# Shaping a nanobody against a carrier domain

The target is a carrier domain-containing protein, and the sequence here may be just one domain of it. The binding site is largely helical, with a hydrophobic patch bordered by acidic side chains.

Target sequence: MTREQISELCVASLAKTLRLSPDRIDTTSKFSRLGLDSAMVVYVMMELEEKLGLEMSMDDLYDYPTIDELSQQLAGRCAARSAA

Starting nanobody: EVQLVESGGGLVQPGGSLRLSCAASGFSFDERSIIGWVRRAPGKGEELVAYIRPGGRSTWYADSVKGRFTISADISKNTAYLQMNSLRVEDTAVYYCARFIIDEDGDEFSLYWGQGTLVTVSS

Co-folded model of the target and the binder:
Amino acid sequence: MTREQISELCVASLAKTLRLSPDRIDTTSKFSRLGLDSAMVVYVMMELEEKLGLEMSMDDLYDYPTIDELSQQLAGRCAARSAA
Amino acid sequence: EVQLVESGGGLVQPGGSLRLSCAASGFSFDERSIIGWVRRAPGKGEELVAYIRPGGRSTWYADSVKGRFTISADISKNTAYLQMNSLRVEDTAVYYCARFIIDEDGDEFSLYWGQGTLVTVSS
Repeated sequence: MTREQISELCVASLAKTLRLSPDRIDTTSKFSRLGLDSAMVVYVMMELEEKLGLEMSMDDLYDYPTIDELSQQLAGRCAARSAA
Repeated sequence: EVQLVESGGGLVQPGGSLRLSCAASGFSFDERSIIGWVRRAPGKGEELVAYIRPGGRSTWYADSVKGRFTISADISKNTAYLQMNSLRVEDTAVYYCARFIIDEDGDEFSLYWGQGTLVTVSS
């Protein structure tokens, strides 16, 4: 999957979790500023794992705490998995 | 009915150890779920302490507890454990067991947790 596709998944996941329109999700803001608590971030991690077929941990969301940063990191992993 | 029942909390001196248990009923541990421990201390929000993926056997720990806490699961007993060693005063909190799960369609998430067990670390 591309970075743009992954970013769209992240936006959809956060919008659902926060009960907001996807248009209101700022991809440059940290997850905590958007209003996600630690339990909500676990949900986002689990949904991304399911949709991307990757194994993730909370360190990924901690180290890359915005949609823009996380989607770039995950796109790299998807590309590496396909090359292997 | 999904239930999680925590036990094993208590009063312990700094440097001591406790083992928390989380007995689950109403579901079986599987690869779609994460079982974890969340703690709440006075004056602080919730902190995710550790989790385990029973089917995948991967674990994660918060930096504040790495090297001191170990999470494990016994699938046959449907029970998760948190071994807490080298306890510090700042570990004082109510510890909640939590289950995070996505349904089979991948569309809905559920969070289940128990009533908590108090851990007090004091001289």

All structures and changes in binding described here come from computation, not measurement. Numbering runs sequentially along each chain rather than following an antibody scheme.

The target's patch includes Ala39, Val42, Tyr43, Met46 and Met58, and its acidic border includes Glu47, Glu49, Glu50 and Glu55. The nanobody meets it with its three binding loops, CDR1 to CDR3, and part of its framework. Every edit is in the binder, and each mutant is built from and compared with the reference, the best design so far.

## The loops around the hydrophobic patch

What does S33F + Y51S + S58R + D107Y do to the starting design?

Result: Predicted affinity falls sharply, and the start remains the reference. Binder Tyr51 had rested against target Met58 and hydrogen-bonded to its backbone, which serine is probably too short to do. Binder Asp107 had a backbone hydrogen bond to target Lys16. The mutant cannot be placed reliably, so its contacts are unknown and no single edit can be blamed.

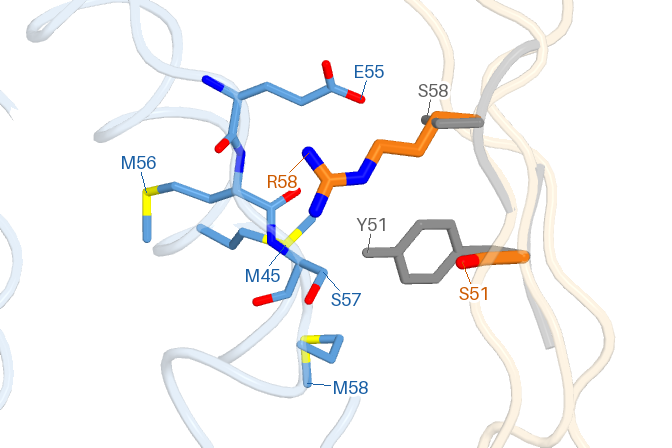
Y51S + S58R laid onto the reference pose near target Glu55 and Met58, with old side chains gray, new ones orange and target residues blue. The close-ups each come from a single predicted structure, whose polar contacts are dashed; the text follows the consensus of the predictions, so the two can differ.

How does G56N + I102R + F109Q + L111I fare?

Result: The calculation favors it, and all four edits enter the reference. Binder Arg102 keeps isoleucine's packing against target Met46 and Glu47, reaches Tyr43, and forms salt bridges with Glu47 and Glu50, although target Lys16 and Lys51 are close. Binder Gln109 adds a backbone hydrogen bond to target Tyr43, and binder Ile111 settles against target Ala39. Arginine's long stem and charged tip plausibly suit a spot where the patch meets the acids, but its share is not isolated.

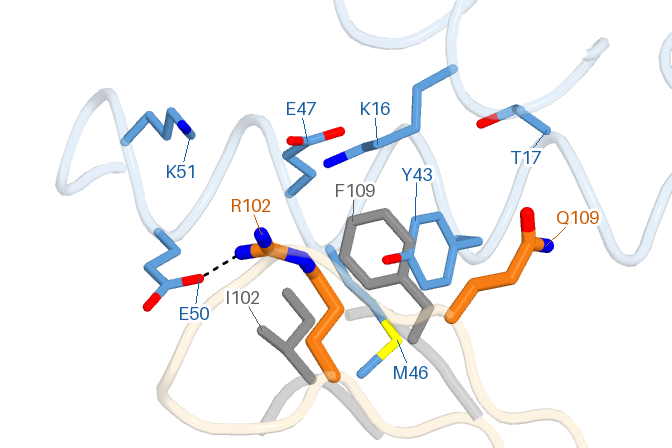
I102R + F109Q beside target Tyr43, Met46, Glu47 and Glu50.

What follows from R53N + N56M + G106D + I111R?

Result: This mutant is inferior by the score and is set aside. Binder Arg53 had a salt bridge to target Glu49 and a hydrogen bond to the backbone of target Met56; asparagine makes neither. The backbone bond from binder Gly106 to target Lys16 also disappears. A new salt bridge from binder Arg111 to target Asp37 apparently cannot cover the losses.

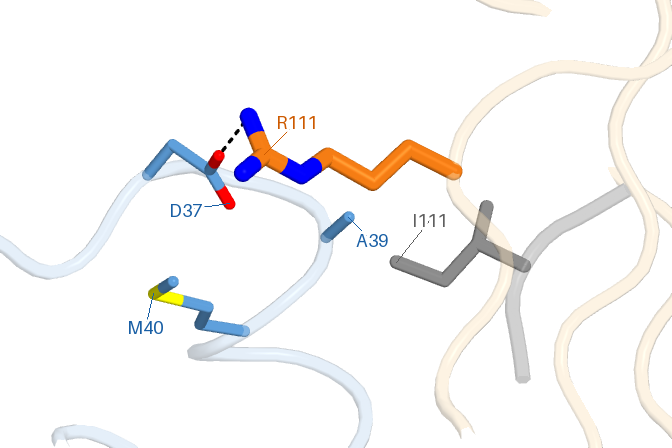
I111R near target Asp37, Ala39 and Met40, with the old binder laid onto the new pose.

What about F100I alone?

Result: Predicted affinity rises, and the edit is carried forward. Phenylalanine lay against target Ala39, Val42 and Met46; isoleucine keeps these and adds Tyr43. Binder Ile34 now reaches target Val42, although binder Gln109 lets go of target Tyr43. The smaller, branched side chain may let the surfaces fit more closely.

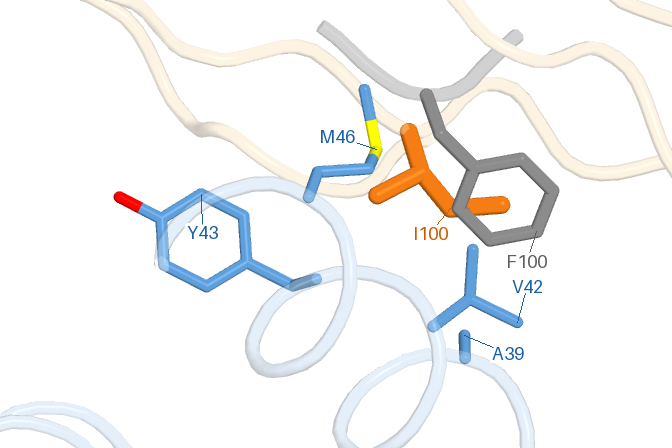
F100I against target Ala39, Val42, Tyr43 and Met46.

## The Glu49 edge and the CDR3 loop

Where does I34L + R53V take the design?

Result: It is strongly disfavored by the calculation and is dropped. Binder Ile34 had nestled against target Val42 and Met46, while binder Arg53 paired with target Glu49. Valine cannot supply that charge, and leucine changes the shape at position 34. With no dependable model of the mutant complex, either explanation is tentative.

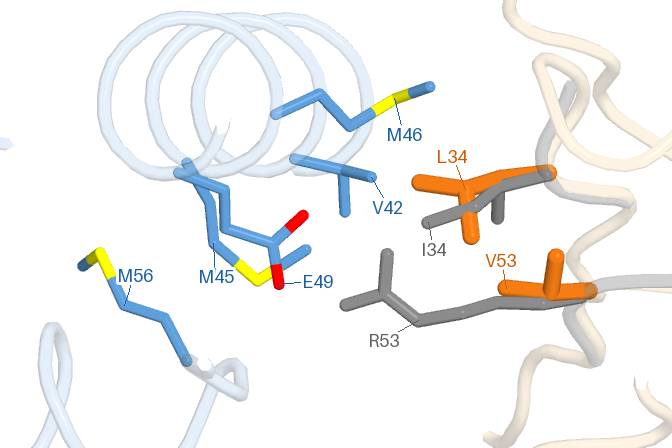
I34L + R53V laid onto the reference pose near target Val42, Met46 and Glu49.

How does R53K compare with the reference?

Result: It is computed to be unfavorable, so arginine stays. Lysine preserves both the salt bridge to target Glu49 and the bond to the target's Met56 backbone, so the local contacts do not explain the outcome. Farther away, binder Arg102 loses its hold on target Tyr43, which suggests an indirect cost.

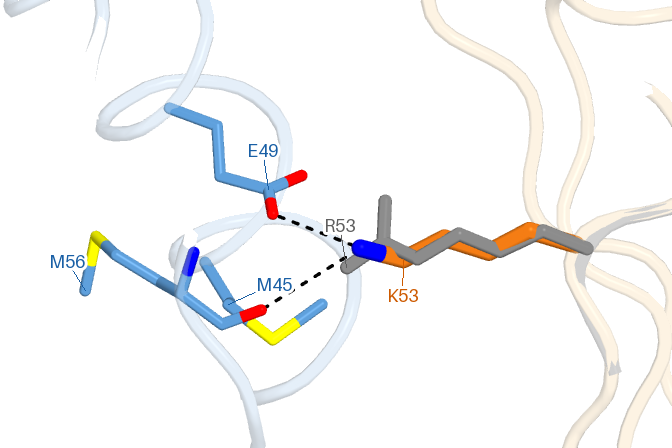
R53K beside target Met45, Glu49 and Met56.

What would you expect of P54L + I101G?

Result: The mutant is superior by the score and becomes the reference. Binder position 54 has no lasting target contact before or after, and position 101 only grazes target Tyr43 and Met46. Elsewhere, binder Gln109 gains a hydrogen bond to target Thr17 and returns to Tyr43, while binder Ile100 leaves target Met46. Removing a proline and adding a glycine may give the loops freedom to resettle.

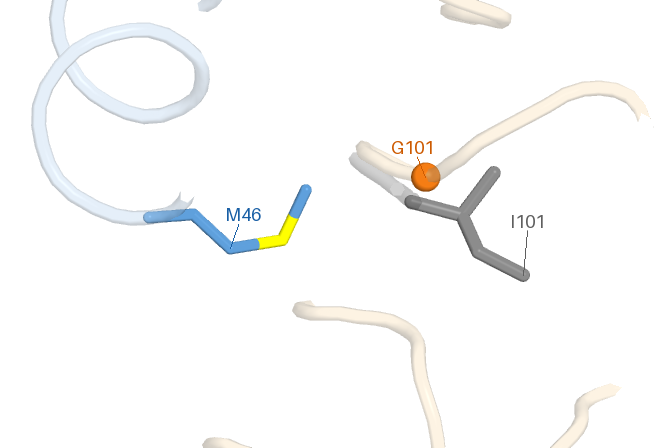
I101G near target Met46.

And R53K + E104S + D105S + D107G?

Result: Predicted affinity is essentially unchanged, and the reference stands. Of the three binder acids removed, only Asp107 even brushed the target, at Lys16. Binder Lys53 keeps arginine's partners, and binder Arg102 gains a salt bridge to target Glu47. This acidic stretch seems to contribute little, although opposing effects could be cancelling.

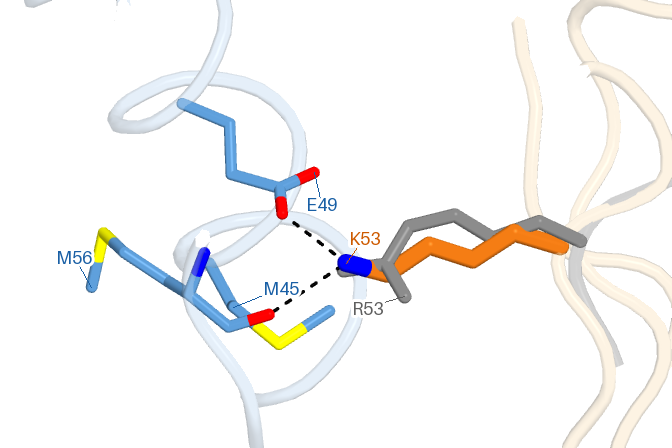
R53K with target Met45, Glu49 and Met56.

## Around target Met58 and Tyr43

What happens with Y51D + G101Y?

Result: The calculation heavily disfavors the pair, and it is not kept. Binder Tyr51 had lain against target Met45 and Met58; now neither Asp51 nor Tyr101 holds a stable contact, and the binder shifts. A charge facing methionines could be costly, as could a bulky ring in place of glycine.

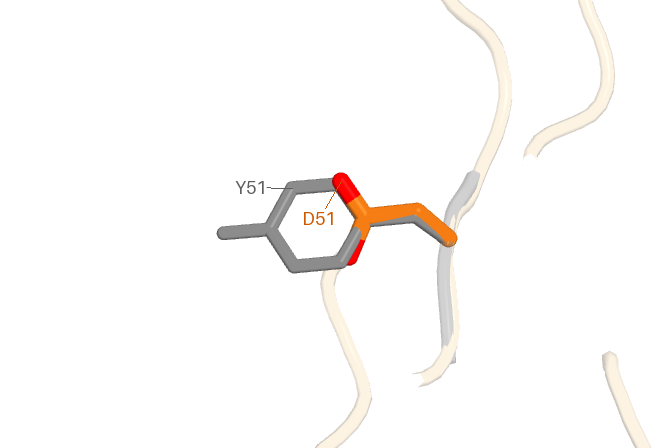
Y51D, with the old binder laid onto the new pose and no target residue near enough to draw.

Which way does I34V + R53K + D107G + Q109L go?

Result: Predicted affinity falls, leaving the reference in place. The shorter binder Val34 retains target Met46 but misses Val42. Binder Leu109 spreads over target Tyr43, Met46 and Glu47 but gives up the hydrogen bond to Thr17, and binder Arg102 leaves target Tyr43. These losses appear to outweigh gains that include a salt bridge from binder Lys53 to target Glu55.

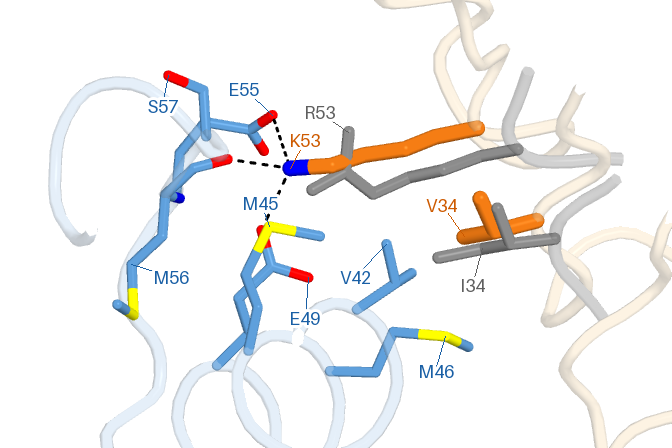
I34V + R53K among target Val42, Met46, Glu49 and Glu55.

What is the effect of Y51V + R102Y?

Result: The mutant is about level by the score and is not adopted. Binder Val51 only skims target Val42 and Met58, losing tyrosine's packing and hydrogen bond. Binder Tyr102 lies against target Tyr43, Met46 and Glu50, with a hydrogen bond to Glu50 replacing the salt bridge, while binder Arg32 now pairs with that acid. Gains here may offset a loss at 51; in this combination, at least, Tyr51 is replaceable.

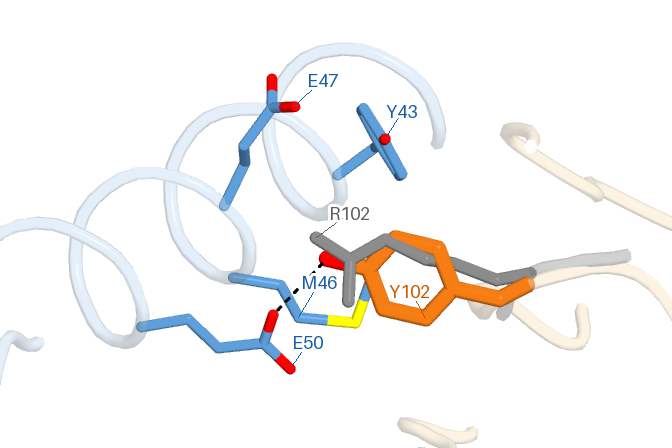
R102Y against target Tyr43, Met46, Glu47 and Glu50.

What does Q109I do by itself?

Result: It is disfavored by the calculation, and glutamine is retained. Both side chains lean on target Tyr43, but isoleucine lacks the amide, and the hydrogen bond to target Thr17 is gone. With no other contact changing, that bond is the likeliest reason.

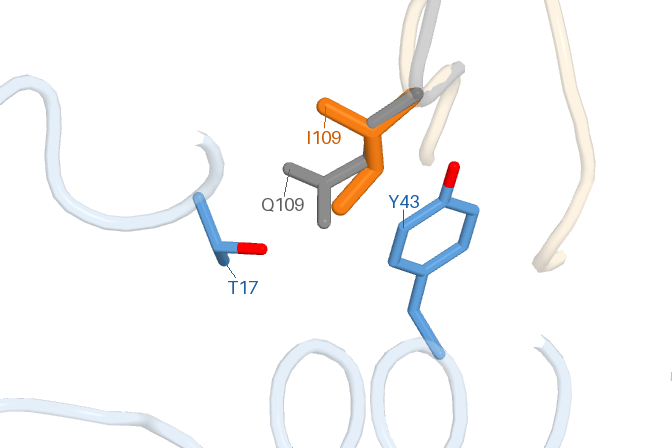
Q109I beside target Thr17 and Tyr43.

How does R53L + A98S + G101A + E108D turn out?

Result: It is far inferior by the score and is discarded. Binder Leu53 merely brushes target Glu49, with no salt bridge and no bond to the target's Met56 backbone. Binder Arg102 also loses its hydrogen bond to target Tyr43. The other edited positions make only glancing contact before and after, so the lost charge is a reasonable suspect, though unproven.

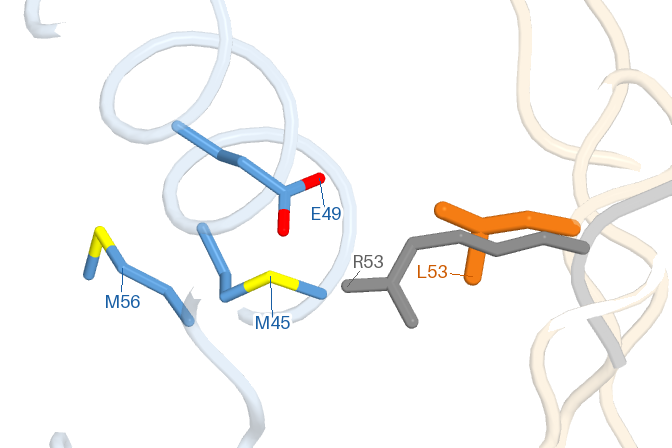
R53L near target Met45, Glu49 and Met56.

What comes of R53K + A98Y?

Result: Predicted affinity falls steeply, and neither edit is kept. Binder Tyr98 presses on target Ala39, which alanine scarcely reached. Meanwhile binder Ile100 loses target Ala39 and binder Arg102 loses target Tyr43, although binder Lys53 bridges to target Glu49 and Glu55. R53K alone cost less in an earlier reference, so the large ring may be crowding its neighbors.

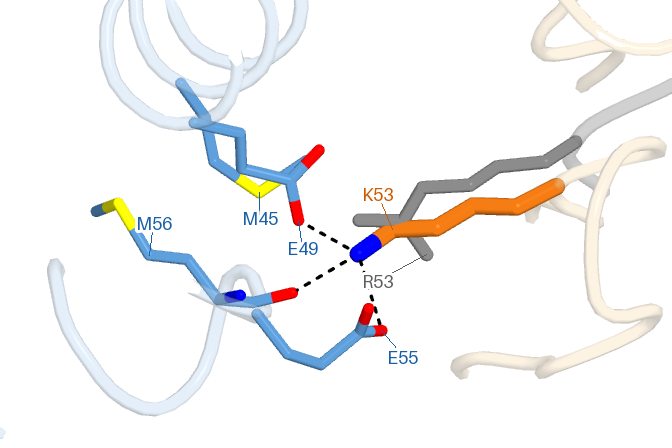
R53K beside target Glu49, Glu55 and Met56.

Where does I34V + Q109R land?

Result: It is computed to be unfavorable, and the reference holds. Binder Val34 again falls short of target Val42. Binder Arg109 stays against target Tyr43 and bonds to the backbone of Thr17. Either the lost packing or the altered hydrogen bond could be responsible.

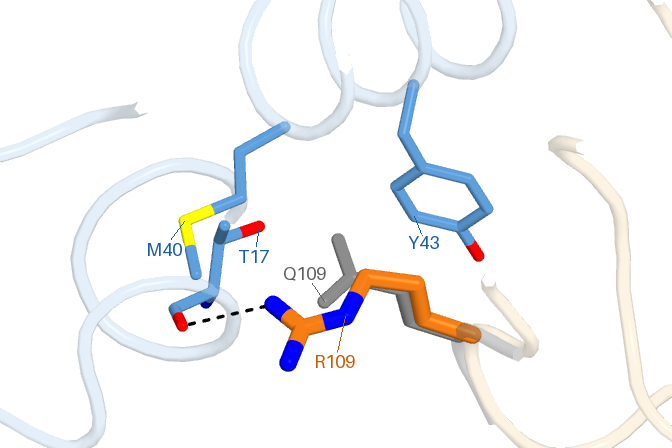
Q109R near target Thr17, Met40 and Tyr43.

## The acidic border and the helix beside it

What do you predict for R53K + G55R?

Result: The pair is favored by the calculation and joins the reference. Binder Gly55 had no lasting contact, whereas Arg55 forms salt bridges with target Glu49 and Glu55. Binder Lys53 engages the same acids and keeps the bond to the target's Met56 backbone. Binder Asn56 gains a hydrogen bond to target Glu55, and binder Arg102 a salt bridge to target Glu47. Since R53K alone was disfavored earlier, the added positive charge probably helps, though G55R is never tried separately.

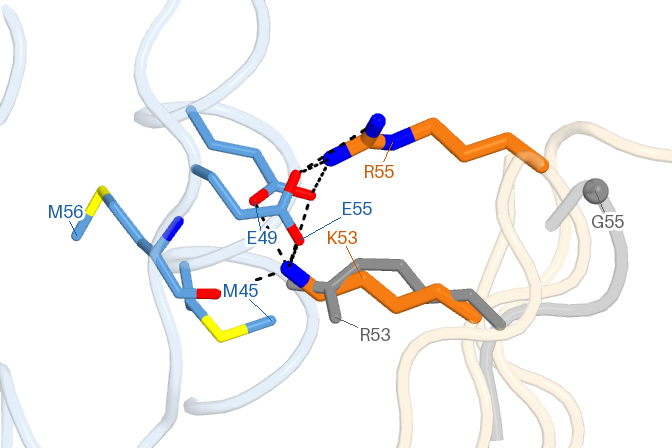
R53K + G55R facing target Glu49, Glu55 and Met56.

How about N56D + R102S?

Result: Predicted affinity falls, so the reference is unchanged. Binder Asp56 puts a negative charge beside target Glu55, where asparagine made a hydrogen bond, and binder Lys53 loses its bridge to that acid. Binder Ser102 gives up arginine's salt bridges to target Glu47 and Glu50 and hardly reaches Tyr43. Both edits plausibly worsen the match to an acidic surface.

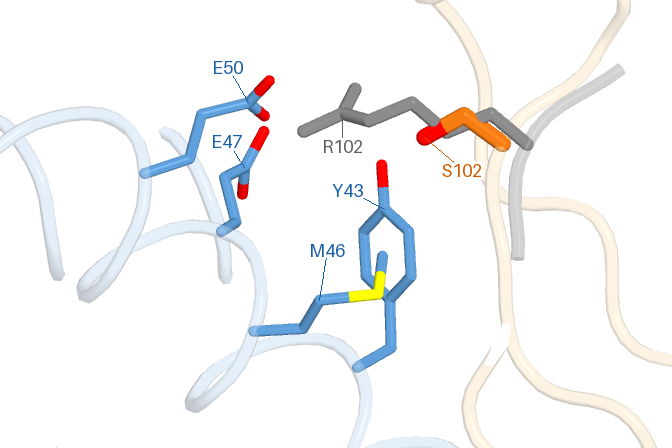
R102S near target Tyr43, Glu47 and Glu50.

What does I100Y do?

Result: It is computed to be strongly unfavorable, and isoleucine stays. Tyrosine touches the same target residues, Ala39, Val42 and Tyr43. However, binder Ile34 loses target Val42 and binder Arg102 loses target Tyr43, even as binder Gln109 gains packing. Together with F100I, this suggests that an aromatic ring here is too bulky for the surrounding contacts to settle well.

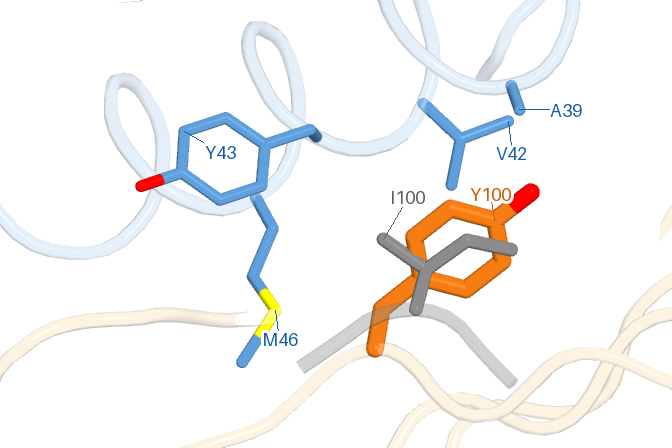
I100Y against target Ala39, Val42, Tyr43 and Met46.

## The whole interface

The best design carries R53K + P54L + G55R + G56N + F100I + I101G + I102R + F109Q + L111I. It is far superior to the start by the score, and its interface is predicted with confidence.

Final sequence: EVQLVESGGGLVQPGGSLRLSCAASGFSFDERSIIGWVRRAPGKGEELVAYIKLRNRSTWYADSVKGRFTISADISKNTAYLQMNSLRVEDTAVYYCARIGRDEDGDEQSIYWGQGTLVTVSS

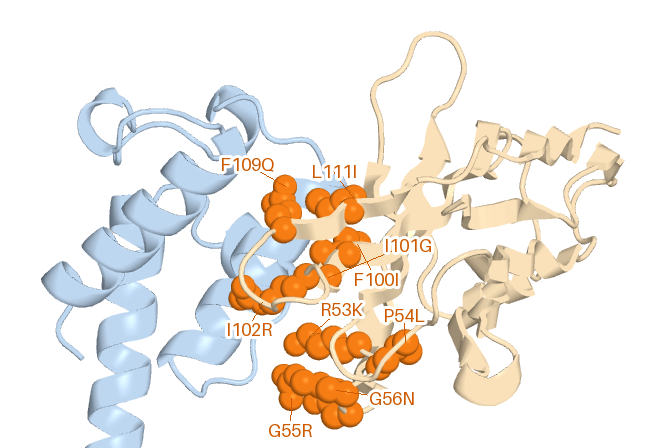
The final complex, with the target pale blue, the binder pale orange and side chains that differ from the start as orange spheres.

Over the target's Ala39, Val42, Tyr43 and Met46, the predictions favor medium-sized aliphatic side chains: binder Ile100 most clearly, accompanied by Ile34 and Ile111. Binder Tyr51 and the unedited Trp60 cover target Met58. At binder position 109 they favor glutamine, which both rests on target Tyr43 and hydrogen-bonds to Thr17.

Along the acidic border, they favor long, positive side chains. Binder Lys53 and Arg55 together face target Glu49 and Glu55, supported by neutral Asn56. Binder Arg102 faces target Glu47 and Glu50, where tyrosine may also serve.

The predictions argue against aromatic rings at binder position 100 and isoleucine at 109. Less certainly, because these edits came with others, they also disfavor an uncharged residue at 53, an acid at 51 or 56, a short side chain at 34 or 102, and a bulky ring at 98 or 101.